# Side-chain changes in a minibinder against Hfq

The target was Hfq, an RNA-binding protein from Verminephrobacter eiseniae. The site lay along one of its β-strands and took in neighboring strands, loops and a short helical segment.

Target sequence: MSNKGQLLQEPFLNTLRREHVPVSIYLVNGIKLQGQIESFDQYVVLLRNTVTQMVFKHAISTIVPGRAVHFSTAEPADANSNNG

Starting minibinder, 93 residues: PSDEEIEEYFEHAVVELSAPVKEELRSGKLVHAILKIYPPSLPPGEYVEFKILFRVEDGRVVVLEFEAKNVSESAKERIKERFKELLERFLRN

Computed backbone of the complex, before any changes:
């Protein structure tokens, strides 16, 4: 629960979408969905499989990538600030 | 059901769509959806299914068919209205 908002942030989701990473989305009720992230916004994630599933972010417990990925997060901020 | 109960139902919902991208939803074409609600009051893995045919006109969701089994008419109407509200919000954002 505490990391749910961070896992649903744009950098994480964009990485999974751009790299076509197969993912498992676990809902808070224990249901497991599988597919690739097609698109997302502030409230929902579109998960593509043989059909497209609209998943409300509030319903998501966790998103597990099907393979190792390196998330691009907000690390460049330190690089910009150190040579001022 | 109360507004809070309806909102909680959609915290346990998945919608299967025939239009895979947001722009196709806005195109005004007919879209088939299957809304599956997994309320905590039901056994794990059980859900209530709603079959929906709709299209989007000028940012509004127009529901043409809304089929549900074993659901009271009042609950059906409340769930339909919430579905429209949530989808319209998704399309605005």
């Amino acid at each position: 629960m505490s990391n749910k908002g961070q896992l649903l942030q744009e950098p994480f989701l964009n990485t999974l979408r751009r790299e076509h990473v197969p993912v498992s989305i676990y809902l808070v009720n224990g249901i497991k969905l599988q597919g690739q992230i097609e698109s997302f916004d502030q409230y929902v994630v579109l998960l593509r499989n043989t059909v497209t599933q609209m998943v409300f972010k509030h319903a998501i417990s966790t998103i597990v990538p099907g393979r190792a990925v390196h998330f691009s997060t907000a690390e460049p901020a330190d690089a910009n600030s150190n040579n001022g | 059901p109360s507004d809070e109960e309806i909102e909680e139902y959609f915290e346990h919902a998945v919608v299967e769509l025939s239009a895979p991208v947001k722009e196709e939803l806005r195109s005004g074409k007919l879209v088939h959806a299957i809304l599956k609600i997994y309320p905590p009051s039901l056994p794990p893995g059980e859900y209530v299914e709603f079959k929906i045919l709709f299209r989007v006109e000028d940012g509004r969701v127009v529901v043409l068919e809304f089929e549900a089994k074993n659901v009271s008419e009042s609950a059906k109407e409340r769930i339909k209205e919430r579905f429209k509200e949530l989808l319209e919000r998704f399309l605005r954002n």

The binder's first strand paired with the target, Val15 and Leu17 making backbone hydrogen bonds to Hfq Met54 and Thr52, respectively. Its third helix and several loop residues also touched Hfq. All structures here were modeled, so every effect on binding is a prediction rather than a measurement. Each variant was compared with its parent, the best design up to that point.

## Val15Met

This variant was predicted to bind more weakly. Val15, in the binder's first strand, had paired with the backbone of Hfq Met54 and rested against that residue. With methionine, the model could not place the binder reliably. A long, flexible side chain may support strand pairing less well than a β-branched one.

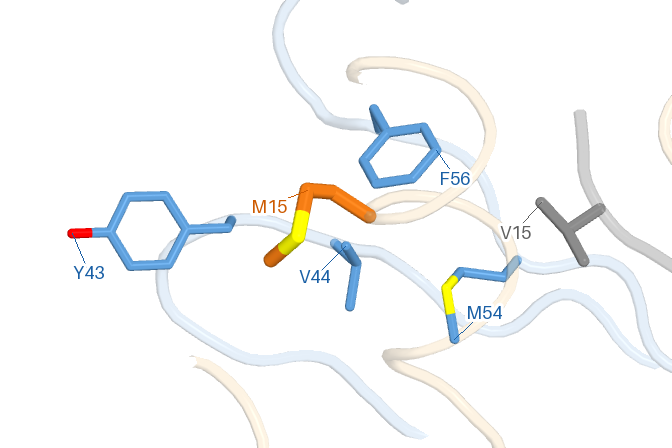
Val15Met laid onto the parent's pose, with the old side chain gray, the new one orange, and Hfq Tyr43, Val44, Met54 and Phe56 blue. Each close-up shows one of several predicted models, with close polar atoms joined by dashes; some don't hold up in repeat predictions, and the text doesn't count them.

## Tyr38Ser

Predicted binding was reduced. The binder's loop residue Tyr38 had leaned on Hfq Ile31, and the serine variant had no dependable binding position. Serine is probably too small and polar to cover that hydrophobic side chain.

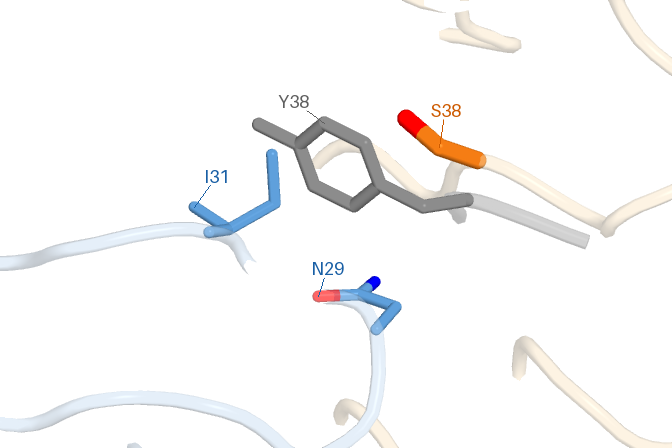
Tyr38Ser laid onto the parent's pose, near Hfq Asn29 and Ile31.

## Val15Ile

With isoleucine, the design was predicted to bind more tightly, and it became the parent. This strand position kept both its backbone hydrogen bond and its packing with Hfq Met54. Isoleucine retains valine's β-branch and adds a carbon, so it plausibly filled the space better while still favoring a strand.

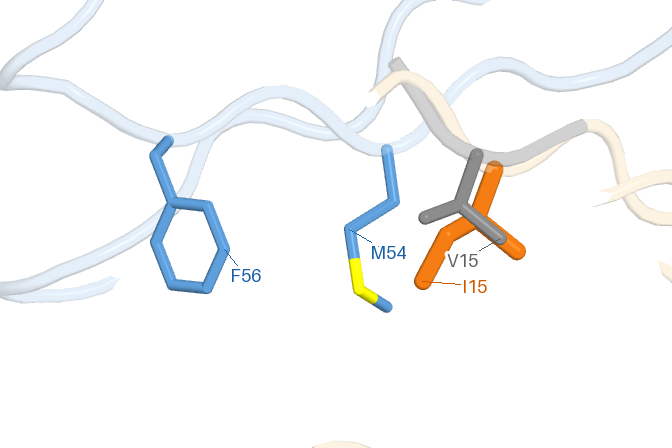
Val15Ile beside Hfq Met54 and Phe56.

## Val14Arg

By the model, this variant was less likely to bind. Val14, in the binder's first strand, had sat against Hfq Gln53, whereas arginine left the complex uncertain. A long, charged side chain may be hard to accommodate where the strands meet.

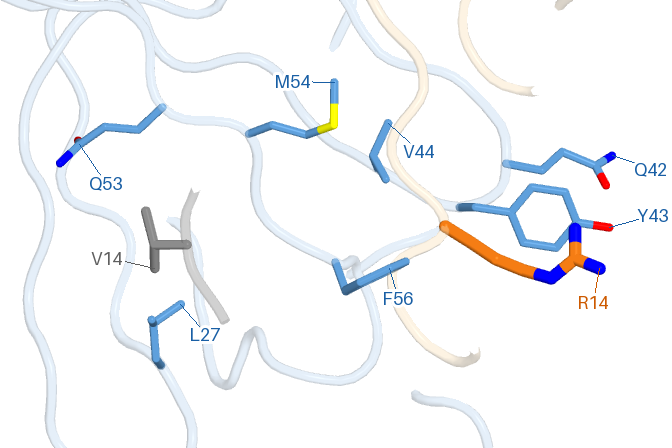
Val14Arg laid onto the parent's pose, with Hfq residues including Leu27, Gln53, Met54 and Phe56.

## Phe90Leu

The change reduced predicted binding. From the binder's third helix, Phe90 had reached Hfq Val44, Leu46 and Met54, but leucine reached only Leu46. Both side chains are hydrophobic, which suggests that the ring's breadth mattered for spanning this patch.

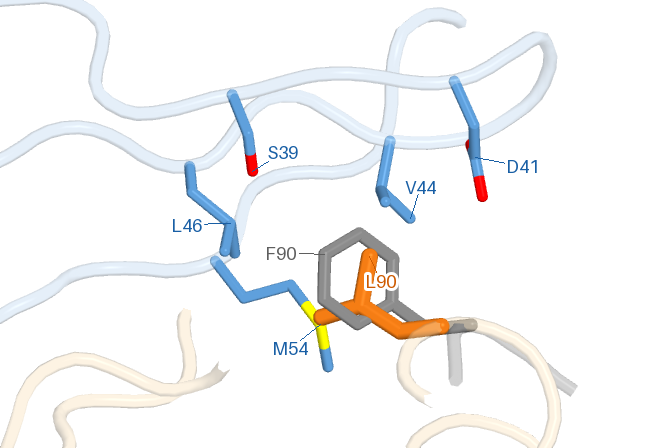
Phe90Leu facing Hfq Ser39, Asp41, Val44, Leu46 and Met54.

## Leu17Gln

The glutamine variant was predicted to bind more weakly. Old and new residues made the same backbone hydrogen bond from the binder's first strand to Hfq Thr52, so the contacts did not explain the result. A polar amide may be a poor neighbor for the nearby Hfq Leu46 and Met54.

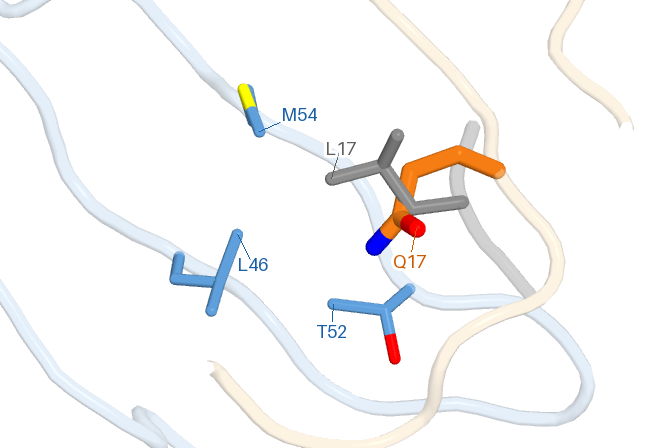
Leu17Gln near Hfq Leu46, Thr52 and Met54.

## Leu17Thr

Threonine also reduced predicted binding. The backbone bond to Hfq Thr52 again survived, leaving no lost contact to blame. Threonine generally suits strands, but that apparently did not make up for a smaller, more polar side chain.

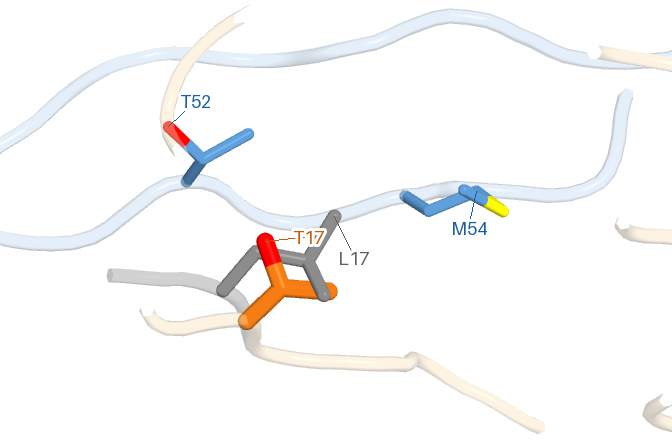
Leu17Thr beside Hfq Thr52 and Met54.

## Tyr38Leu

This variant was far less likely to bind, by the model. The parent's loop tyrosine had touched Hfq Ile31, while leucine gave no trustworthy arrangement of the two chains. Taken with the serine result, this suggests a need for the aromatic ring's size or shape, beyond simple hydrophobicity.

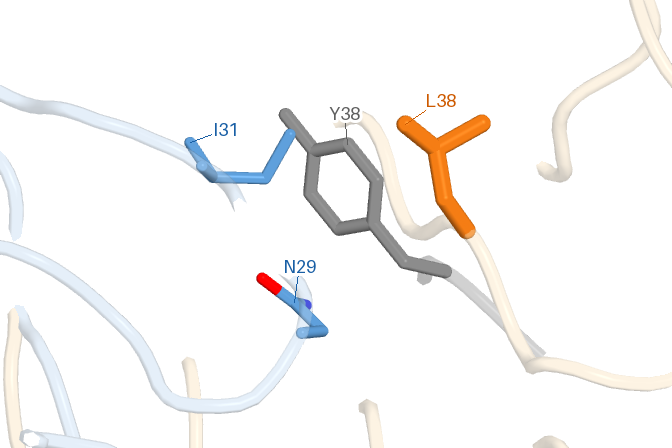
Tyr38Leu laid onto the parent's pose, near Hfq Asn29 and Ile31.

## Pro20Leu

Predicted binding was greatly reduced. Pro20, in the loop after the binder's first strand, had lain against Hfq Arg48, and the variant could not be docked with confidence. Proline restricts the backbone, so it may have held this loop in a useful shape.

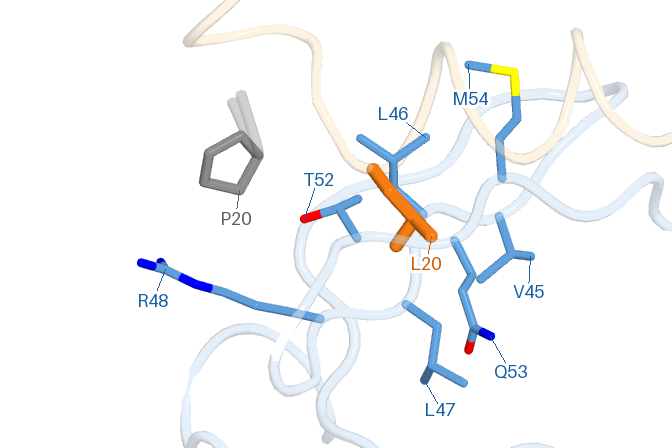
Pro20Leu laid onto the parent's pose, with Hfq residues including Leu46, Arg48 and Thr52.

## Glu16Leu

With leucine here, the design was predicted to bind much more weakly. The binder's strand residue Glu16 had contacted Hfq Val51 and Gln53 and hydrogen-bonded to the latter. Leucine's side chain cannot make such a bond, a possible cause, although the variant's placement was too uncertain to tell.

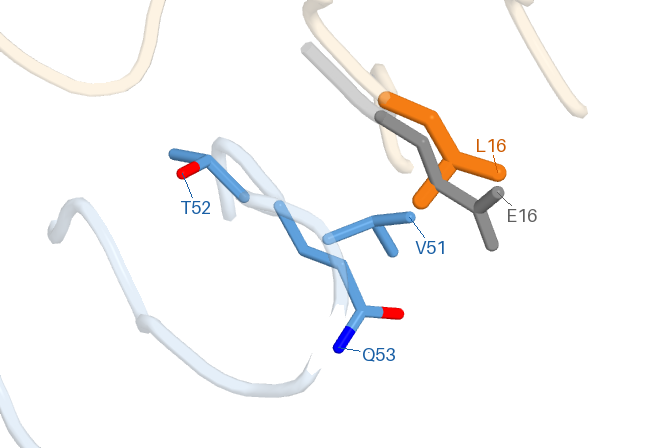
Glu16Leu beside Hfq Val51, Thr52 and Gln53.

## Phe10Arg

Predicted binding was greatly improved, and Phe10Arg/Val15Ile became the parent. Both phenylalanine and arginine at this binder loop position only grazed Hfq Phe56. The gains appeared further along the binder: Glu11 settled against Hfq Phe56, Ala13 formed a backbone hydrogen bond with that same residue, and Val14 met Hfq Val55.

The effect therefore seemed indirect. Arginine may have let the loop adopt a shape that extended the pairing between the strands.

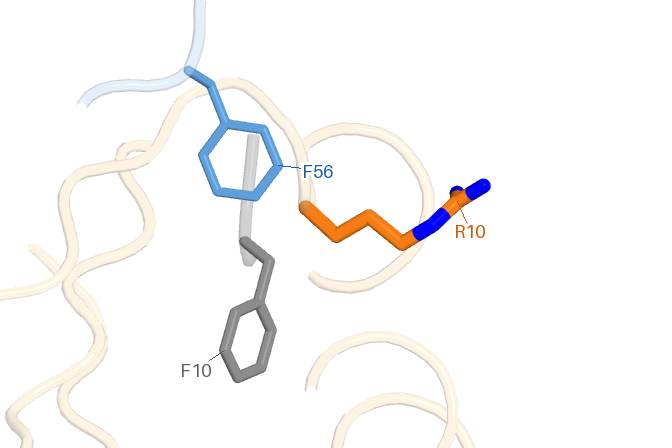
Phe10Arg near Hfq Phe56.

## Glu11Thr

The model made this variant far less likely to bind. The binder's loop residue Glu11 had rested on Hfq Phe56 and His58, whereas threonine only brushed Hfq Val28, His58 and Ala59. Binder Ala13 also lost its backbone bond and packing with Hfq Phe56, and binder Leu17 came away from Hfq Met54. Glutamate's longer reach may have helped seat the whole strand.

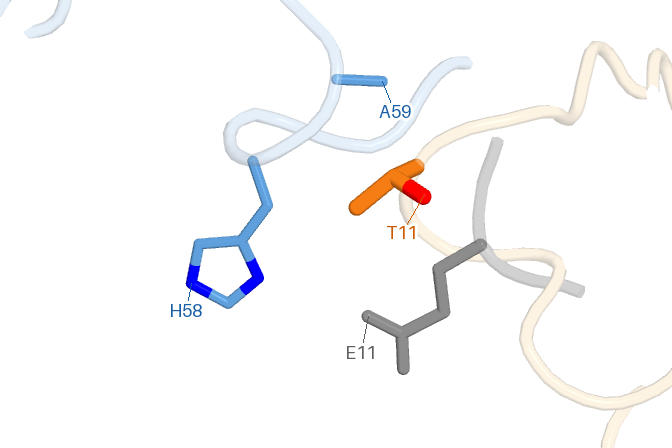
Glu11Thr near Hfq His58 and Ala59, with the parent laid onto the variant's pose.

## Leu17Thr on the Phe10Arg/Val15Ile parent

Predicted binding was reduced in this background too. Here the binder's Leu17 had been in contact with Hfq Met54, and threonine kept only the backbone bond to Hfq Thr52. Binder Glu16 gained a hydrogen bond to Hfq Gln53, while binder Leu86 lost touch with Hfq Val44. The new polar bond apparently did not compensate for the lost hydrophobic contact.

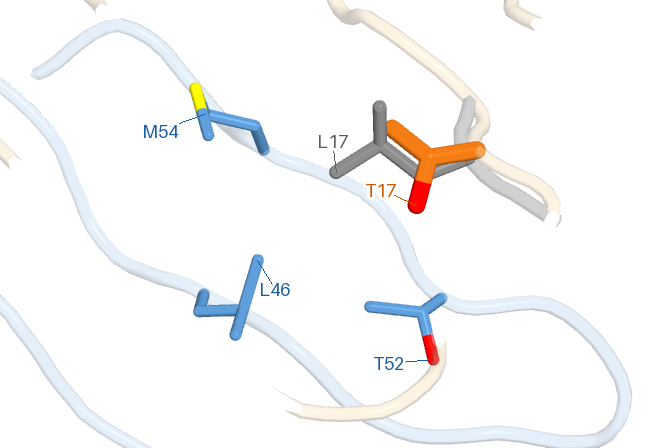
Leu17Thr among Hfq Leu46, Thr52 and Met54.

## Val21Asn

The asparagine variant was predicted to bind more tightly and was carried forward as the parent. This binder loop position lay against Hfq Glu38 before and after, so the contacts offered no clear explanation. A small amide may be a better neighbor for a charged carboxylate than valine is.

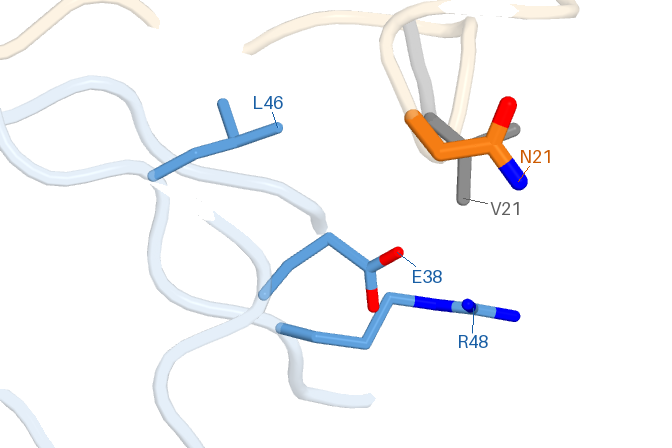
Val21Asn near Hfq Glu38, Leu46 and Arg48.

## Asn21Tyr

Tyrosine at the same position reduced predicted binding. It kept the contact with Hfq Glu38 and added both packing and a hydrogen bond with Hfq Arg48, but the binder's Pro20 lost its own contact with that arginine. The bulky ring may have displaced an interaction worth more than those it made.

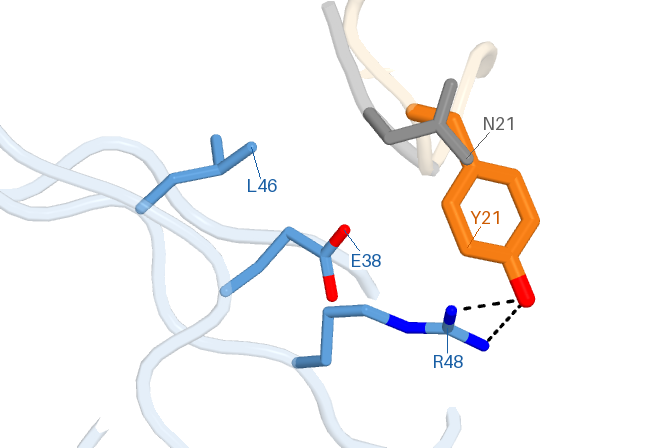
Asn21Tyr near Hfq Glu38, Leu46 and Arg48.

## Phe90Leu on the Phe10Arg/Val15Ile/Val21Asn parent

Once again the leucine variant was predicted to bind more weakly. In this parent, Phe90 had covered Hfq Ser39, Phe40, Asp41, Val44, Leu46 and Met54. Leucine retained only Asp41 and Val44, adding a backbone hydrogen bond to Asp41.

Elsewhere, binder Pro20 gained a backbone hydrogen bond to Hfq Thr52, but binder Leu17 and Leu86 separated from Hfq Met54 and Val44, respectively. As before, broad coverage by the ring seemed to be what counted.

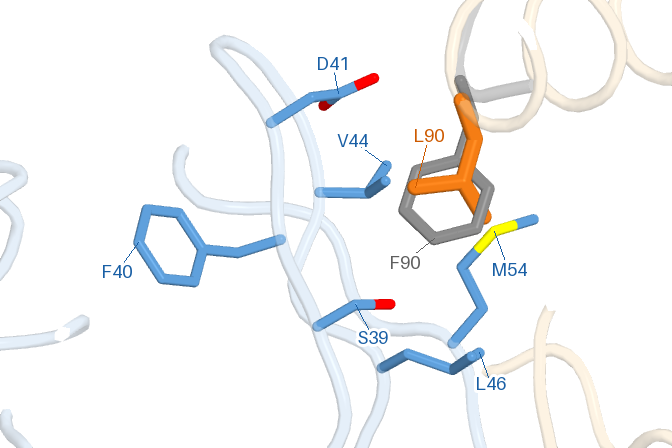
Phe90Leu facing Hfq Ser39, Phe40, Asp41, Val44, Leu46 and Met54.

## Gly45Ile

Predicted binding was essentially unchanged, and the parent kept its glycine. Either residue in this binder loop made only glancing contact with Hfq Ile31. The position was probably too peripheral for added hydrophobic bulk to help.

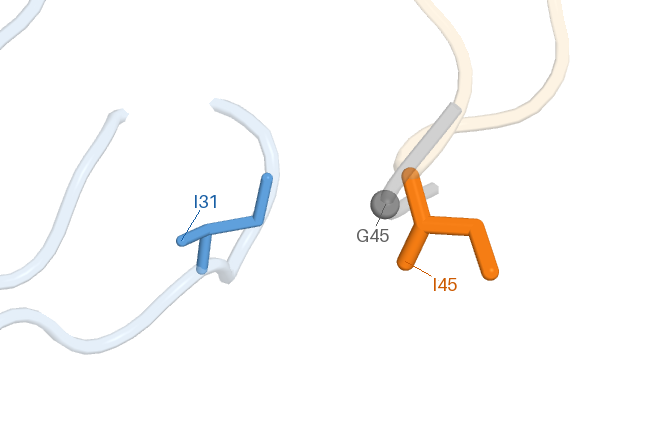
Gly45Ile near Hfq Ile31.

## Leu17Tyr

This design was predicted to bind much more weakly. Tyrosine preserved leucine's backbone bond to Hfq Thr52 and its contact with Hfq Met54, and also pressed against Hfq Leu46 and Thr52. Binder Glu16 gained packing and a hydrogen bond with Hfq Gln53. These additions did not explain the large drop, though the ring may have crowded the site or put its hydroxyl in nonpolar surroundings.

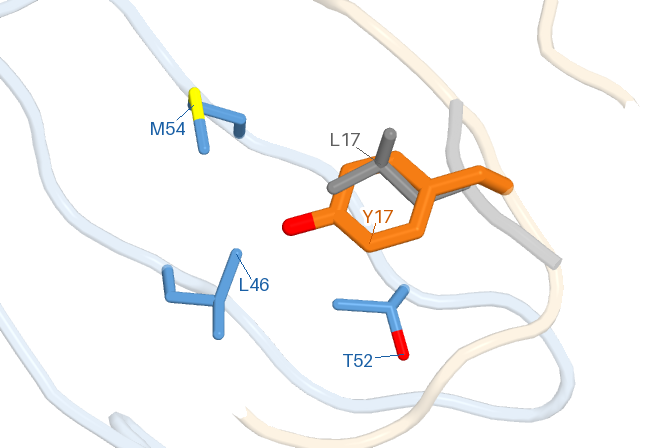
Leu17Tyr among Hfq Leu46, Thr52 and Met54.

## His12Tyr

By the model, this variant was about as likely to bind as the parent, and it was not kept. The binder's loop residue His12 had touched Hfq His58, and tyrosine extended that to Hfq Val28 and Ala59. Binder Leu86 also reached Hfq Met54. However, Hfq Phe56 lost its backbone bond to binder Ala13 and its packing with binder Ala13 and Ile15, so gains and losses may have canceled.

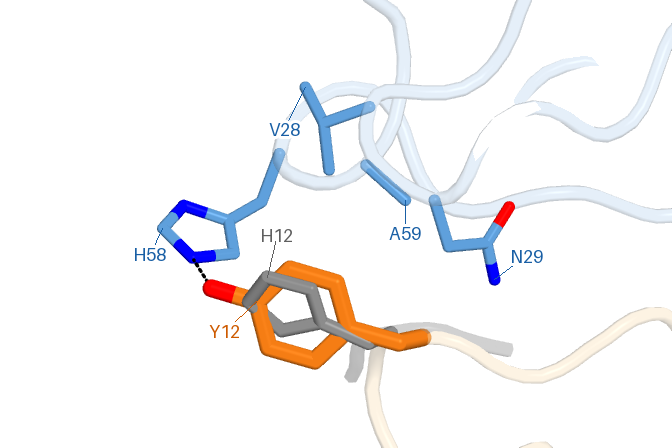
His12Tyr near Hfq Val28, Asn29, His58 and Ala59.

## Phe10Arg/Val15Ile/Val21Asn

The best design overall carried Phe10Arg/Val15Ile/Val21Asn. It was predicted to bind much more tightly than the start, and its interface was modeled with confidence.

Final sequence: PSDEEIEEYREHAVIELSAPNKEELRSGKLVHAILKIYPPSLPPGEYVEFKILFRVEDGRVVVLEFEAKNVSESAKERIKERFKELLERFLRN

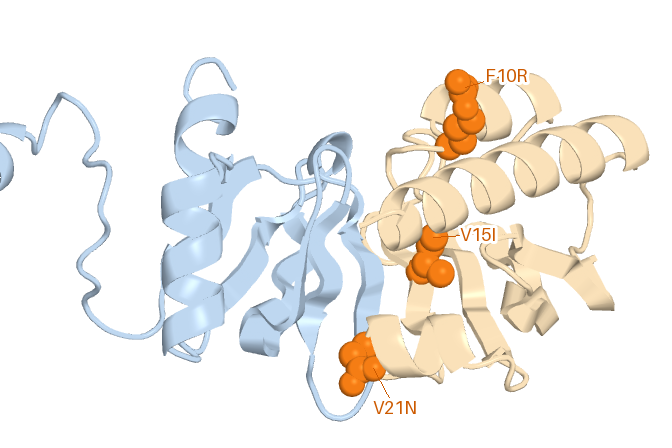
The whole final complex, with Hfq pale blue, the binder pale orange and the Phe10Arg/Val15Ile/Val21Asn side chains as orange spheres.

## What Hfq wants from a binder

The predictions favored a binder strand paired with the target's, with Ala13, Ile15 and Leu17 bonded through the backbone to Hfq Phe56, Met54 and Thr52. Side chains on that strand mattered too. Position 15 did best with β-branched isoleucine, position 14 preferred compact valine to arginine, and position 16 preferred glutamate to leucine. At position 17, mid-sized, nonpolar leucine beat glutamine, threonine and tyrosine.

Beside the strand, the model favored aromatic rings: binder Phe90 across the Hfq patch of Val44, Leu46 and Met54, and binder Tyr38 on Hfq Ile31. In the final design, binder Leu86 also met Hfq Val44 and Phe56, and binder Arg89 hydrogen-bonded to Hfq Tyr43, although neither position was varied.

In the binder's loops, the predictions favored arginine over phenylalanine at position 10, glutamate at 11 against Hfq Phe56 and His58, proline at 20 against Hfq Arg48, and small, polar asparagine at 21 beside Hfq Glu38. They argued against shrinking the aromatics at 38 and 90, shortening Glu11, or putting a bulky ring at 17 or 21, where extra contacts came with weaker predicted binding.